# Design review: an antibody Fv against ribosomal protein S25e

The binder covered a charged, largely helical surface of 30S ribosomal protein S25e from the TACK group, where glutamates and arginines lay side by side, bordered by strands and loops. All structures were computed, and effects on binding were estimated from those models rather than measured.

Target sequence: MSEKQKEKIVRSVEVTQDMLDEMKKALRRAKAVTPQSLAESYGIKVSVAKRVLRELEREGVVVYVNGNSKLKIYRGVES

Starting Fv: VH: QITLKESGPTLVKPTQTLTLTCTVSGFSVKIYAVHWIRQPPGKALEWLGVILSKNEFHYNAAFMSRLTITKDNSKNQVVLTMNNMDPVDTATYYCARLYDLRTRQRYWGQGTLVTVSS VL: DIQMTQSPSSLSASVGDRVTITCKASQDIEDYLAWYQQKPGKAPKLLIYDASNRATGVPDRFSGSGYGTDFTFTISSLQPEDIATYFCQQDMYNRVTFGQGTKLEIK

This is the structural model for those sequences.
């Protein structure tokens, strides 16, 4: 059985639990990540990437660095 | 499955240092943020701080001069240290995981009452 | 830190009434706002997250709205079991501030 059969829809139909777990691992040490760069890396909408980054920030995976409501820049918590 | 439990002294004398330990099961404190919050009897909740990693933490400005929060990853514990306790610091102290992306749930410990008196 | 001003501090209403509680943030917090219910001797229970989303298992009579600095929490038809203290909470940038609370009583 593939891991895709165990995937759950997180808030958006475009982000699976497996993608989210991969993002958490990849981003913890990232020097920079934006909604745009995350969207490109994972083939998701920028609006979805914005919500994911807000939620990862709340969990403590990424930290807000600078920006505004239209463009927020994050880094990994262990970067 | 996810639990947090506060432990430590329930009675502390004025000027002493309080040390409380949050023991976590069901997630790794190495990975996830843990908050400390307190509530004086009959009063509002007061956020004390959060620890994300060794070098990433935030403290409430009102307490930052006497507050330290650390992680012990090997024991899956988060430790609160608060210096120079005063009777006004009498409160129920909670540790919490305030966000879980997967479940949308927030997890609070049961709380521990700490009384500060002579 | 961001201040959260909650009003009223206490409220008395009859079963079936619509109840409204407000919170105002000292600066723009977008929709980083939650509402909690707390009963005596218990830890707070999440009702509303991100200003307007009901948490799992929360009855439809509870709702929230707002964006930026002004937020409203509503109980559409008060029930006896809703006796509690209600708090707003902001969590922008992993810093948390609670409102002072609103003690809700039944007439």
């Amino acid at each position: 059985m593939s891991e895709k059969q165990k995937e759950k829809i997180v808030r958006s139909v475009e982000v699976t639990q497996d993608m989210l777990d991969e993002m958490k691992k990849a981003l913890r040490r990232a020097k920079a990540v934006t909604p745009q760069s995350l969207a490109e890396s994972y083939g998701i909408k920028v609006s979805v990437a914005k919500r994911v980054l807000r939620e990862l920030e709340r969990e403590g995976v990424v930290v807000y660095v600078n920006g505004n409501s239209k463009l927020k820049i994050y880094r990994g918590v262990e970067s | 499955q996810i639990t947090l439990k506060e432990s430590g002294p329930t009675l502390v004398k004025p000027t002493q240092t309080l040390t409380l330990t949050c023991t976590v099961s069901g997630f790794s404190v190495k990975i996830y943020a843990v908050h400390w919050i307190r509530q004086p009897p009959g009063k509002a909740l007061e956020w004390l701080g959060v620890i994300l990693s060794k070098n990433e933490f935030h403290y409430n400005a009102a307490f930052m001069s006497r507050l330290t929060i650390t992680k012990d990853n090997s024991k899956n514990q988060v430790v609160l240290t608060m210096n120079n306790m005063d009777p006004v610091d009498t409160a129920t102290y909670y540790c919490a995981r305030l966000y879980d992306l997967r479940t949308r749930q927030r997890y609070w410990g049961q709380g521990t009452l700490v009384t500060v008196s002579s | 830190d961001i201040q959260m001003t909650q009003s009223p501090s206490s409220l008395s209403a009859s079963v079936g009434d619509r109840v409204t509680i407000t919170c105002k943030a000292s600066q723009d917090i977008e929709d980083y706002l939650a509402w909690y219910q707390q009963k005596p001797g218990k830890a707070p229970k999440l009702l509303i997250y991100d200003a307007s989303n009901r948490a799992t298992g929360v009855p439809d009579r509870f709702s929230g709205s707002g964006y930026g600095t002004d937020f409203t929490f509503t109980i559409s038809s008060l029930q006896p079991e809703d006796i509690a203290t209600y708090f707003c909470q902001q969590d922008m940038y992993n810093r948390v501030t609670f409102g002072q609370g609103t003690k809700l009583e039944i007439k």

Numbering is sequential along each chain. Binder residues are marked heavy or light, and all others belong to the target.

## Heavy p.Ile31Asp/p.Arg102Asp

These substitutions were predicted to be tolerated, ranking about level with the starting design, which remained the baseline. In CDR-H1, heavy Ile31 had rested against Arg28, whereas the aspartate made a backbone hydrogen bond to Lys24. In CDR-H3, heavy residue 102 left Gln17 and grazed Val15. The pose shifted, and new contacts may have offset those lost.

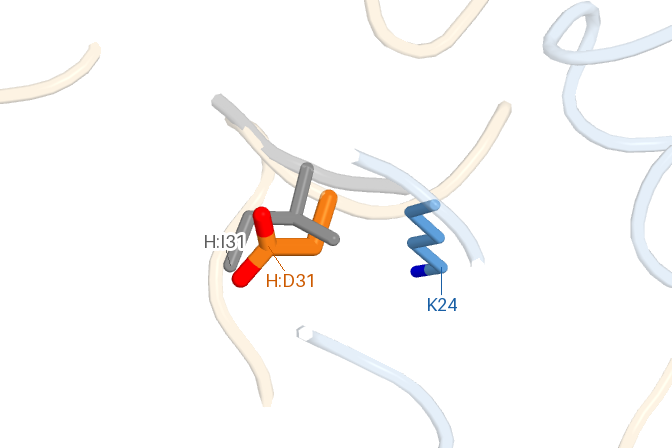
Heavy p.Ile31Asp near Lys24, with the old binder overlaid on the new pose, the old side chain gray, the new orange and the target blue. Only one of the repeated predictions is pictured each time, with dashes for its possible hydrogen bonds; the text counts only contacts that most of the models share.

## Heavy p.Tyr32Trp / light p.Tyr93Ser

This pair was predicted to be severely damaging. Heavy Tyr32 had hydrogen-bonded to Lys24 and lain against Glu59, while light Tyr93 in CDR-L3 met Tyr64. The variant could not be placed reliably, so added bulk at one site and a missing ring at the other both remained possible causes.

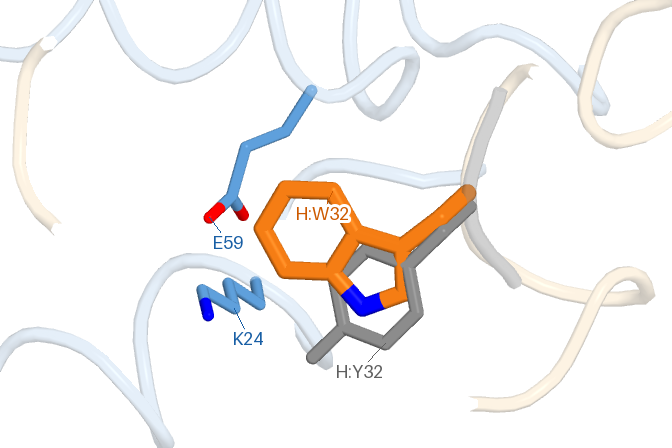
Heavy p.Tyr32Trp laid onto the earlier pose, with Lys24 and Glu59.

## Heavy p.Ile31Tyr/p.Ala33Tyr

The double tyrosine variant ranked higher and became the baseline. Heavy Tyr33 packed against Gly60, where alanine had shared a backbone hydrogen bond with Glu59. Heavy Tyr31 made only glancing contacts, giving up isoleucine's hold on Arg28. Heavy Leu52 also reached Gly60, suggesting that covering this loop outweighed losses such as the salt bridge from heavy Arg97 to Glu59.

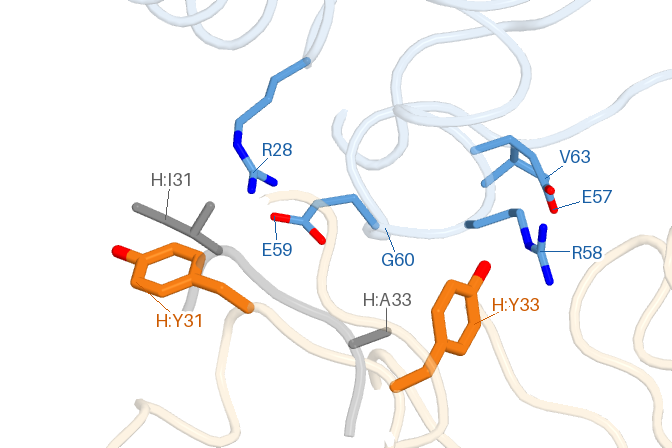
Heavy p.Ile31Tyr/p.Ala33Tyr with Arg28, Glu59, Gly60 and neighboring target residues.

## Heavy p.Leu52Ile/p.Arg102Asp

Together these were predicted to destabilize the complex. Heavy Leu52 in CDR-H2 had fitted against Gly60 and Val77, but isoleucine only brushed Val63 and Val77. Heavy Asp102 gained a hydrogen bond to Gln17, where arginine had lacked a steady partner. Isoleucine branches closer to the backbone and may have suited this patch less well.

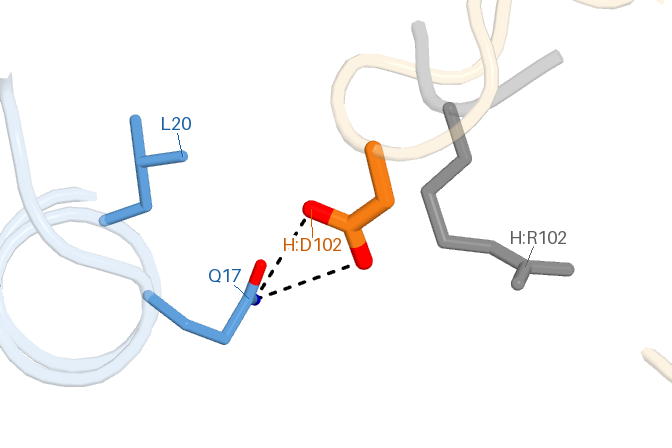
Heavy p.Arg102Asp beside Gln17 and Leu20.

## Light p.Asp31Trp/p.Tyr32Arg

This CDR-L1 variant ranked far below the baseline. Light Asp31 had formed a salt bridge with Arg54, and light Tyr32 had lain against Arg54 and Arg58. No dependable pose emerged. Removing an acid and adding a positive charge beside two arginines plausibly caused repulsion.

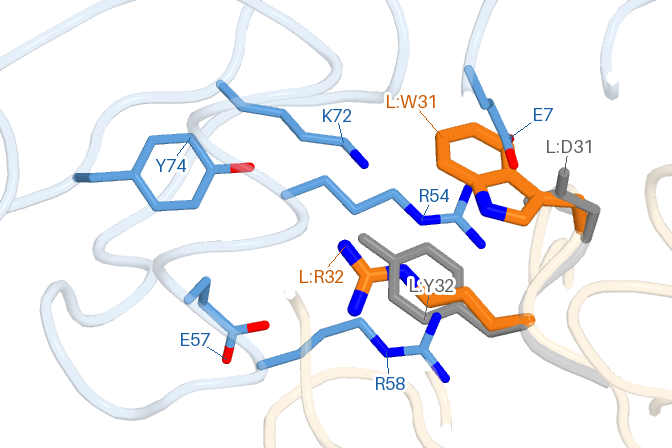
Light p.Asp31Trp/p.Tyr32Arg laid onto the earlier pose, with target residues including Arg54, Arg58 and Lys72.

## Heavy p.Leu52Ile / light p.Asn53Ser

The combination was predicted to be very harmful. Heavy Ile52 again loosened the packing at Gly60 and Val77, and light Ser53 in CDR-L2 lost asparagine's contact with Lys4. Both isoleucine variants also separated heavy Glu56 from Val63. That pattern argued for leucine, although the substitution was never tested alone.

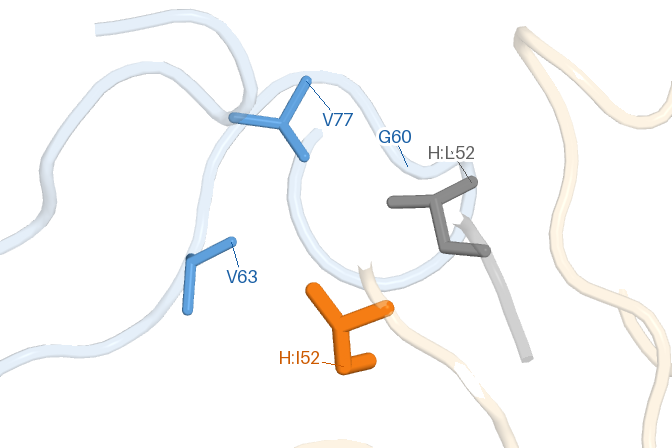
Heavy p.Leu52Ile with Gly60, Val63 and Val77.

## Heavy p.Tyr31Leu/p.Tyr99Phe

A large destabilization was predicted for this pair. Heavy residue 31 stayed at the fringe of the interface. Heavy Tyr99 in CDR-H3 had spanned Glu55, Arg58 and Glu59, whereas phenylalanine kept only Arg58. The hydroxyl probably helped seat the ring on this polar helix.

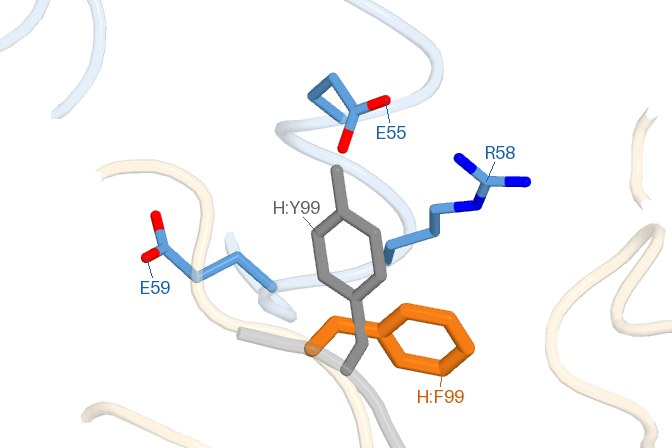
Heavy p.Tyr99Phe with Glu55, Arg58 and Glu59.

## Heavy p.Tyr31Asp/p.Arg104His

This variant ranked lower than the baseline. Heavy Asp31, like the tyrosine, scarcely reached the target. Heavy Arg104 had made a salt bridge with Glu55, which histidine merely skimmed. Being shorter and mostly uncharged, histidine was probably a poorer partner for the glutamate.

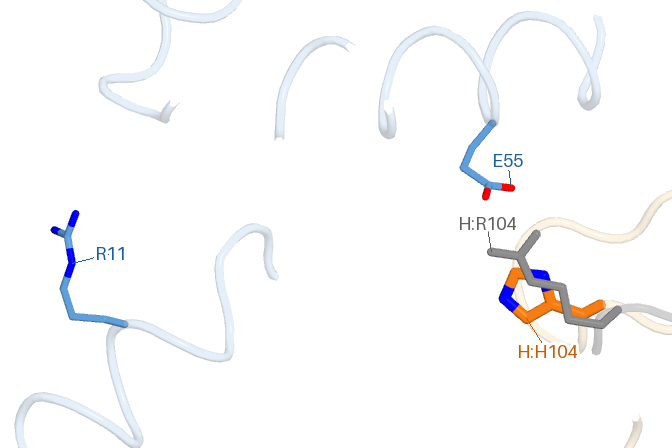
Heavy p.Arg104His near Arg11 and Glu55.

## Light p.Tyr32Asp/p.Asn94Glu

The two acidic substitutions were predicted to be highly damaging. They removed the ring of light Tyr32 from Arg54 and Arg58 and replaced light Asn94, which had hydrogen-bonded to the backbone and side chain of Glu57. The model gave no trustworthy placement, but lost packing and an acid facing Glu57 were both plausible causes.

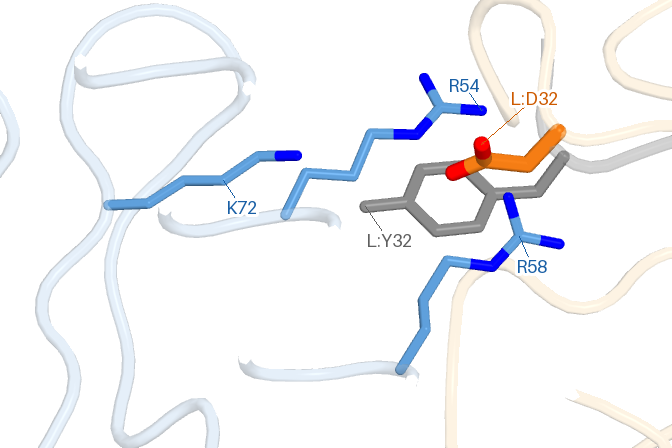
Light p.Tyr32Asp laid onto the earlier pose, with Arg54, Arg58 and Lys72.

## Heavy p.Tyr33Leu / light p.Asp50Ser

This pairing was predicted to be harmful. Heavy Leu33 kept the tyrosine's contact with Gly60 and added Glu59. Light Asp50, however, had formed salt bridges with Arg54 and Arg58, which serine hardly reached. Losing that charge pairing seemed the likelier cost.

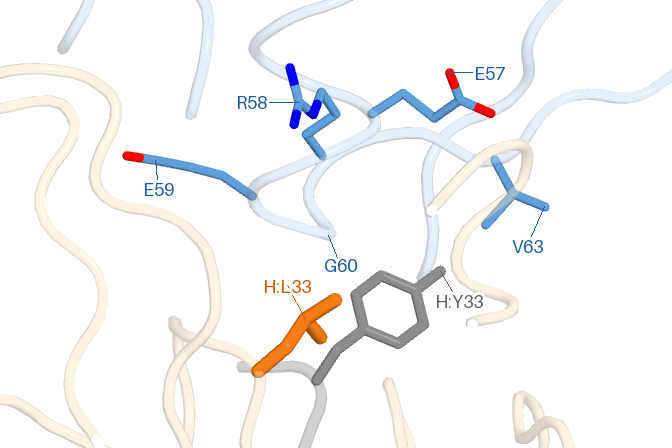
Heavy p.Tyr33Leu with Glu57 through Gly60 and Val63.

## Heavy p.Tyr31Leu/p.Tyr33Pro

These substitutions were predicted to stabilize the complex, and both entered the baseline. Heavy Leu31 remained peripheral, while heavy Pro33 nestled against Glu59 as well as Gly60. Heavy Lys30 regained a backbone hydrogen bond to Arg28, and heavy Ser53 bonded to the backbone of Val77.

Proline's rigid ring may have steadied the loop, although its effect was not isolated. The presence of heavy Leu31 here also pointed to heavy Phe99 as the likelier liability in their earlier pairing.

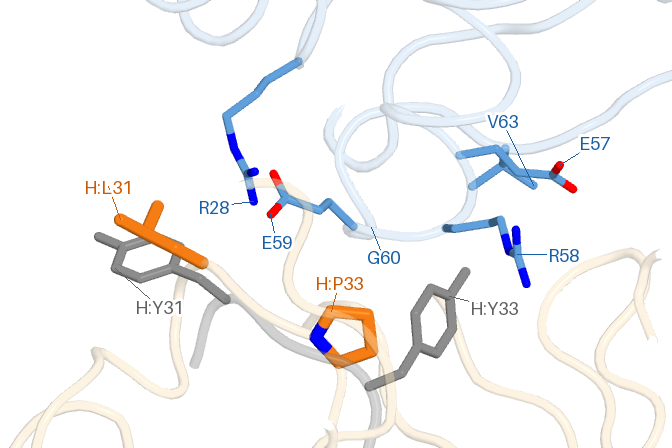
Heavy p.Tyr31Leu/p.Tyr33Pro with Arg28, Glu59, Gly60 and neighboring target residues.

## Heavy p.Pro33Ala/p.Tyr99Phe

Against the new baseline, this variant ranked much lower. Heavy Ala33 traded proline's packing for a backbone hydrogen bond to Glu59. Heavy Phe99 lost the tyrosine's hydrogen bond to Glu55 and again retained only Arg58, and the pose shifted. A second steep drop with phenylalanine strengthened the case for the hydroxyl, though removing proline may have contributed.

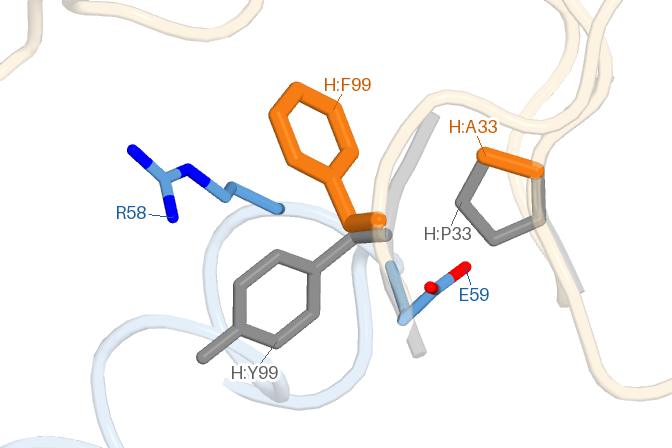
Heavy p.Pro33Ala/p.Tyr99Phe with Arg58 and Glu59, the old binder overlaid on the new pose.

## Heavy p.Tyr99Arg/p.Leu101Arg

These two arginines in CDR-H3 were predicted to destabilize the complex greatly. Heavy Leu101 had occupied a patch formed by Leu20, Glu55 and Glu59, next to the footprint of heavy Tyr99. No convincing pose was found. Despite the nearby glutamates, positive charge apparently could not replace the fit of the original side chains.

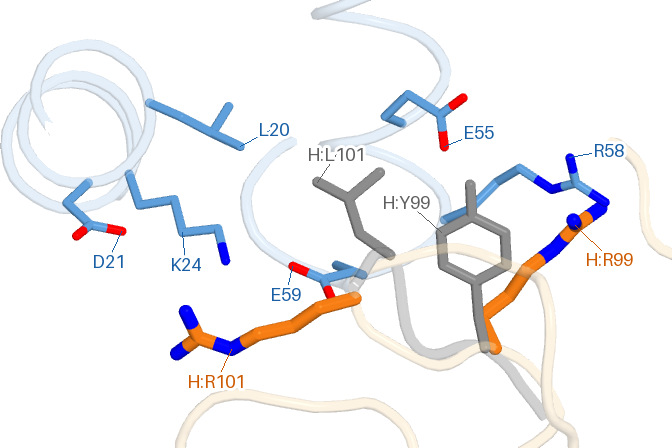
Heavy p.Tyr99Arg/p.Leu101Arg laid onto the earlier pose, with target residues including Leu20, Glu55, Arg58 and Glu59.

## Heavy p.Tyr32Arg / light p.Asp31Trp

This combination was predicted to be damaging. Heavy Tyr32 had lightly touched Glu59, whereas arginine brought a like charge close to Lys24. Light Trp31 exchanged aspartate's salt bridge with Arg54 for faint contacts with Lys4, Lys8 and Arg58. Either substitution could have worsened the charge match.

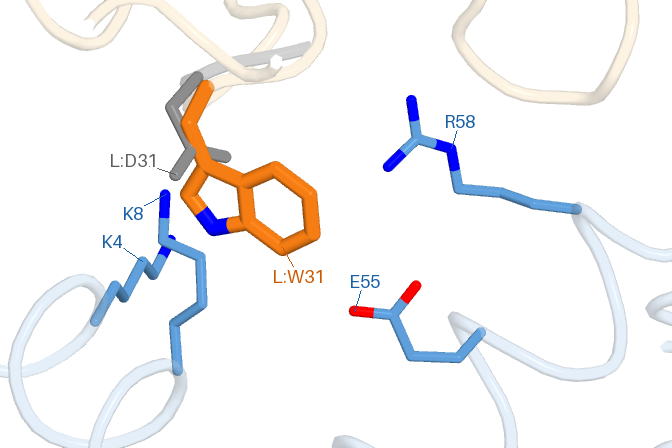
Light p.Asp31Trp with Lys4, Lys8, Glu55 and Arg58, the old binder overlaid on the new pose.

## Heavy p.Leu31Arg/p.Leu101Asp

With these substitutions the design ranked lower. Heavy Arg31 made a backbone hydrogen bond to Arg28, which leucine had only grazed. Heavy Asp101 kept the backbone bond to Glu59 but lost leucine's packing on Leu20 and Glu55. Its negative charge sat near both glutamates, probably at a cost.

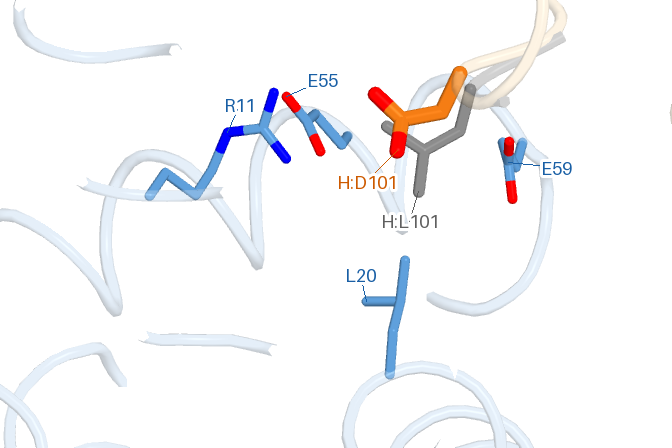
Heavy p.Leu101Asp with Arg11, Leu20, Glu55 and Glu59, the old binder overlaid on the new pose.

## Heavy p.Ile31Leu/p.Ala33Pro relative to the start

The best design overall carried these two net substitutions. It ranked far higher than the start, and its interface was predicted with confidence.

Final Fv: VH: QITLKESGPTLVKPTQTLTLTCTVSGFSVKLYPVHWIRQPPGKALEWLGVILSKNEFHYNAAFMSRLTITKDNSKNQVVLTMNNMDPVDTATYYCARLYDLRTRQRYWGQGTLVTVSS VL: DIQMTQSPSSLSASVGDRVTITCKASQDIEDYLAWYQQKPGKAPKLLIYDASNRATGVPDRFSGSGYGTDFTFTISSLQPEDIATYFCQQDMYNRVTFGQGTKLEIK

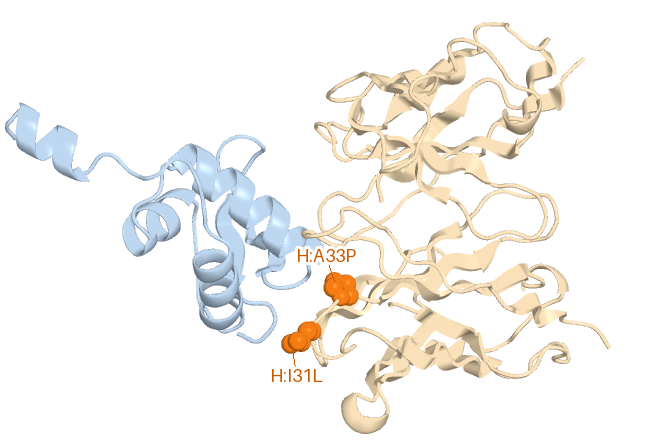
The whole final complex, with the target pale blue, the binder pale orange and the side chains of heavy Leu31 and heavy Pro33 as orange spheres.

Because substitutions always came in pairs, preferences at single positions remained inferences. At the center, the predictions favored a hydroxyl-bearing ring at heavy Tyr99 and a nonpolar side chain at heavy Leu101, with heavy Arg97 and heavy Arg104 pairing with Glu59 and Glu55. Opposite Arg54 and Arg58, they favored acids at light Asp31 and light Asp50 and an aromatic ring at light Tyr32, supported by the unvaried light Asp91.

Around this core, they favored compact heavy Pro33 against Glu59 and Gly60, heavy Leu52 against Val77, light Tyr93 against Tyr64, and neutral, polar light Asn94 beside Glu57. Heavy position 31 appeared comparatively permissive. The predictions argued against placing like charges across the interface, giving up salt bridges to the central helix, and replacing its aromatic or leucine partners with charged side chains.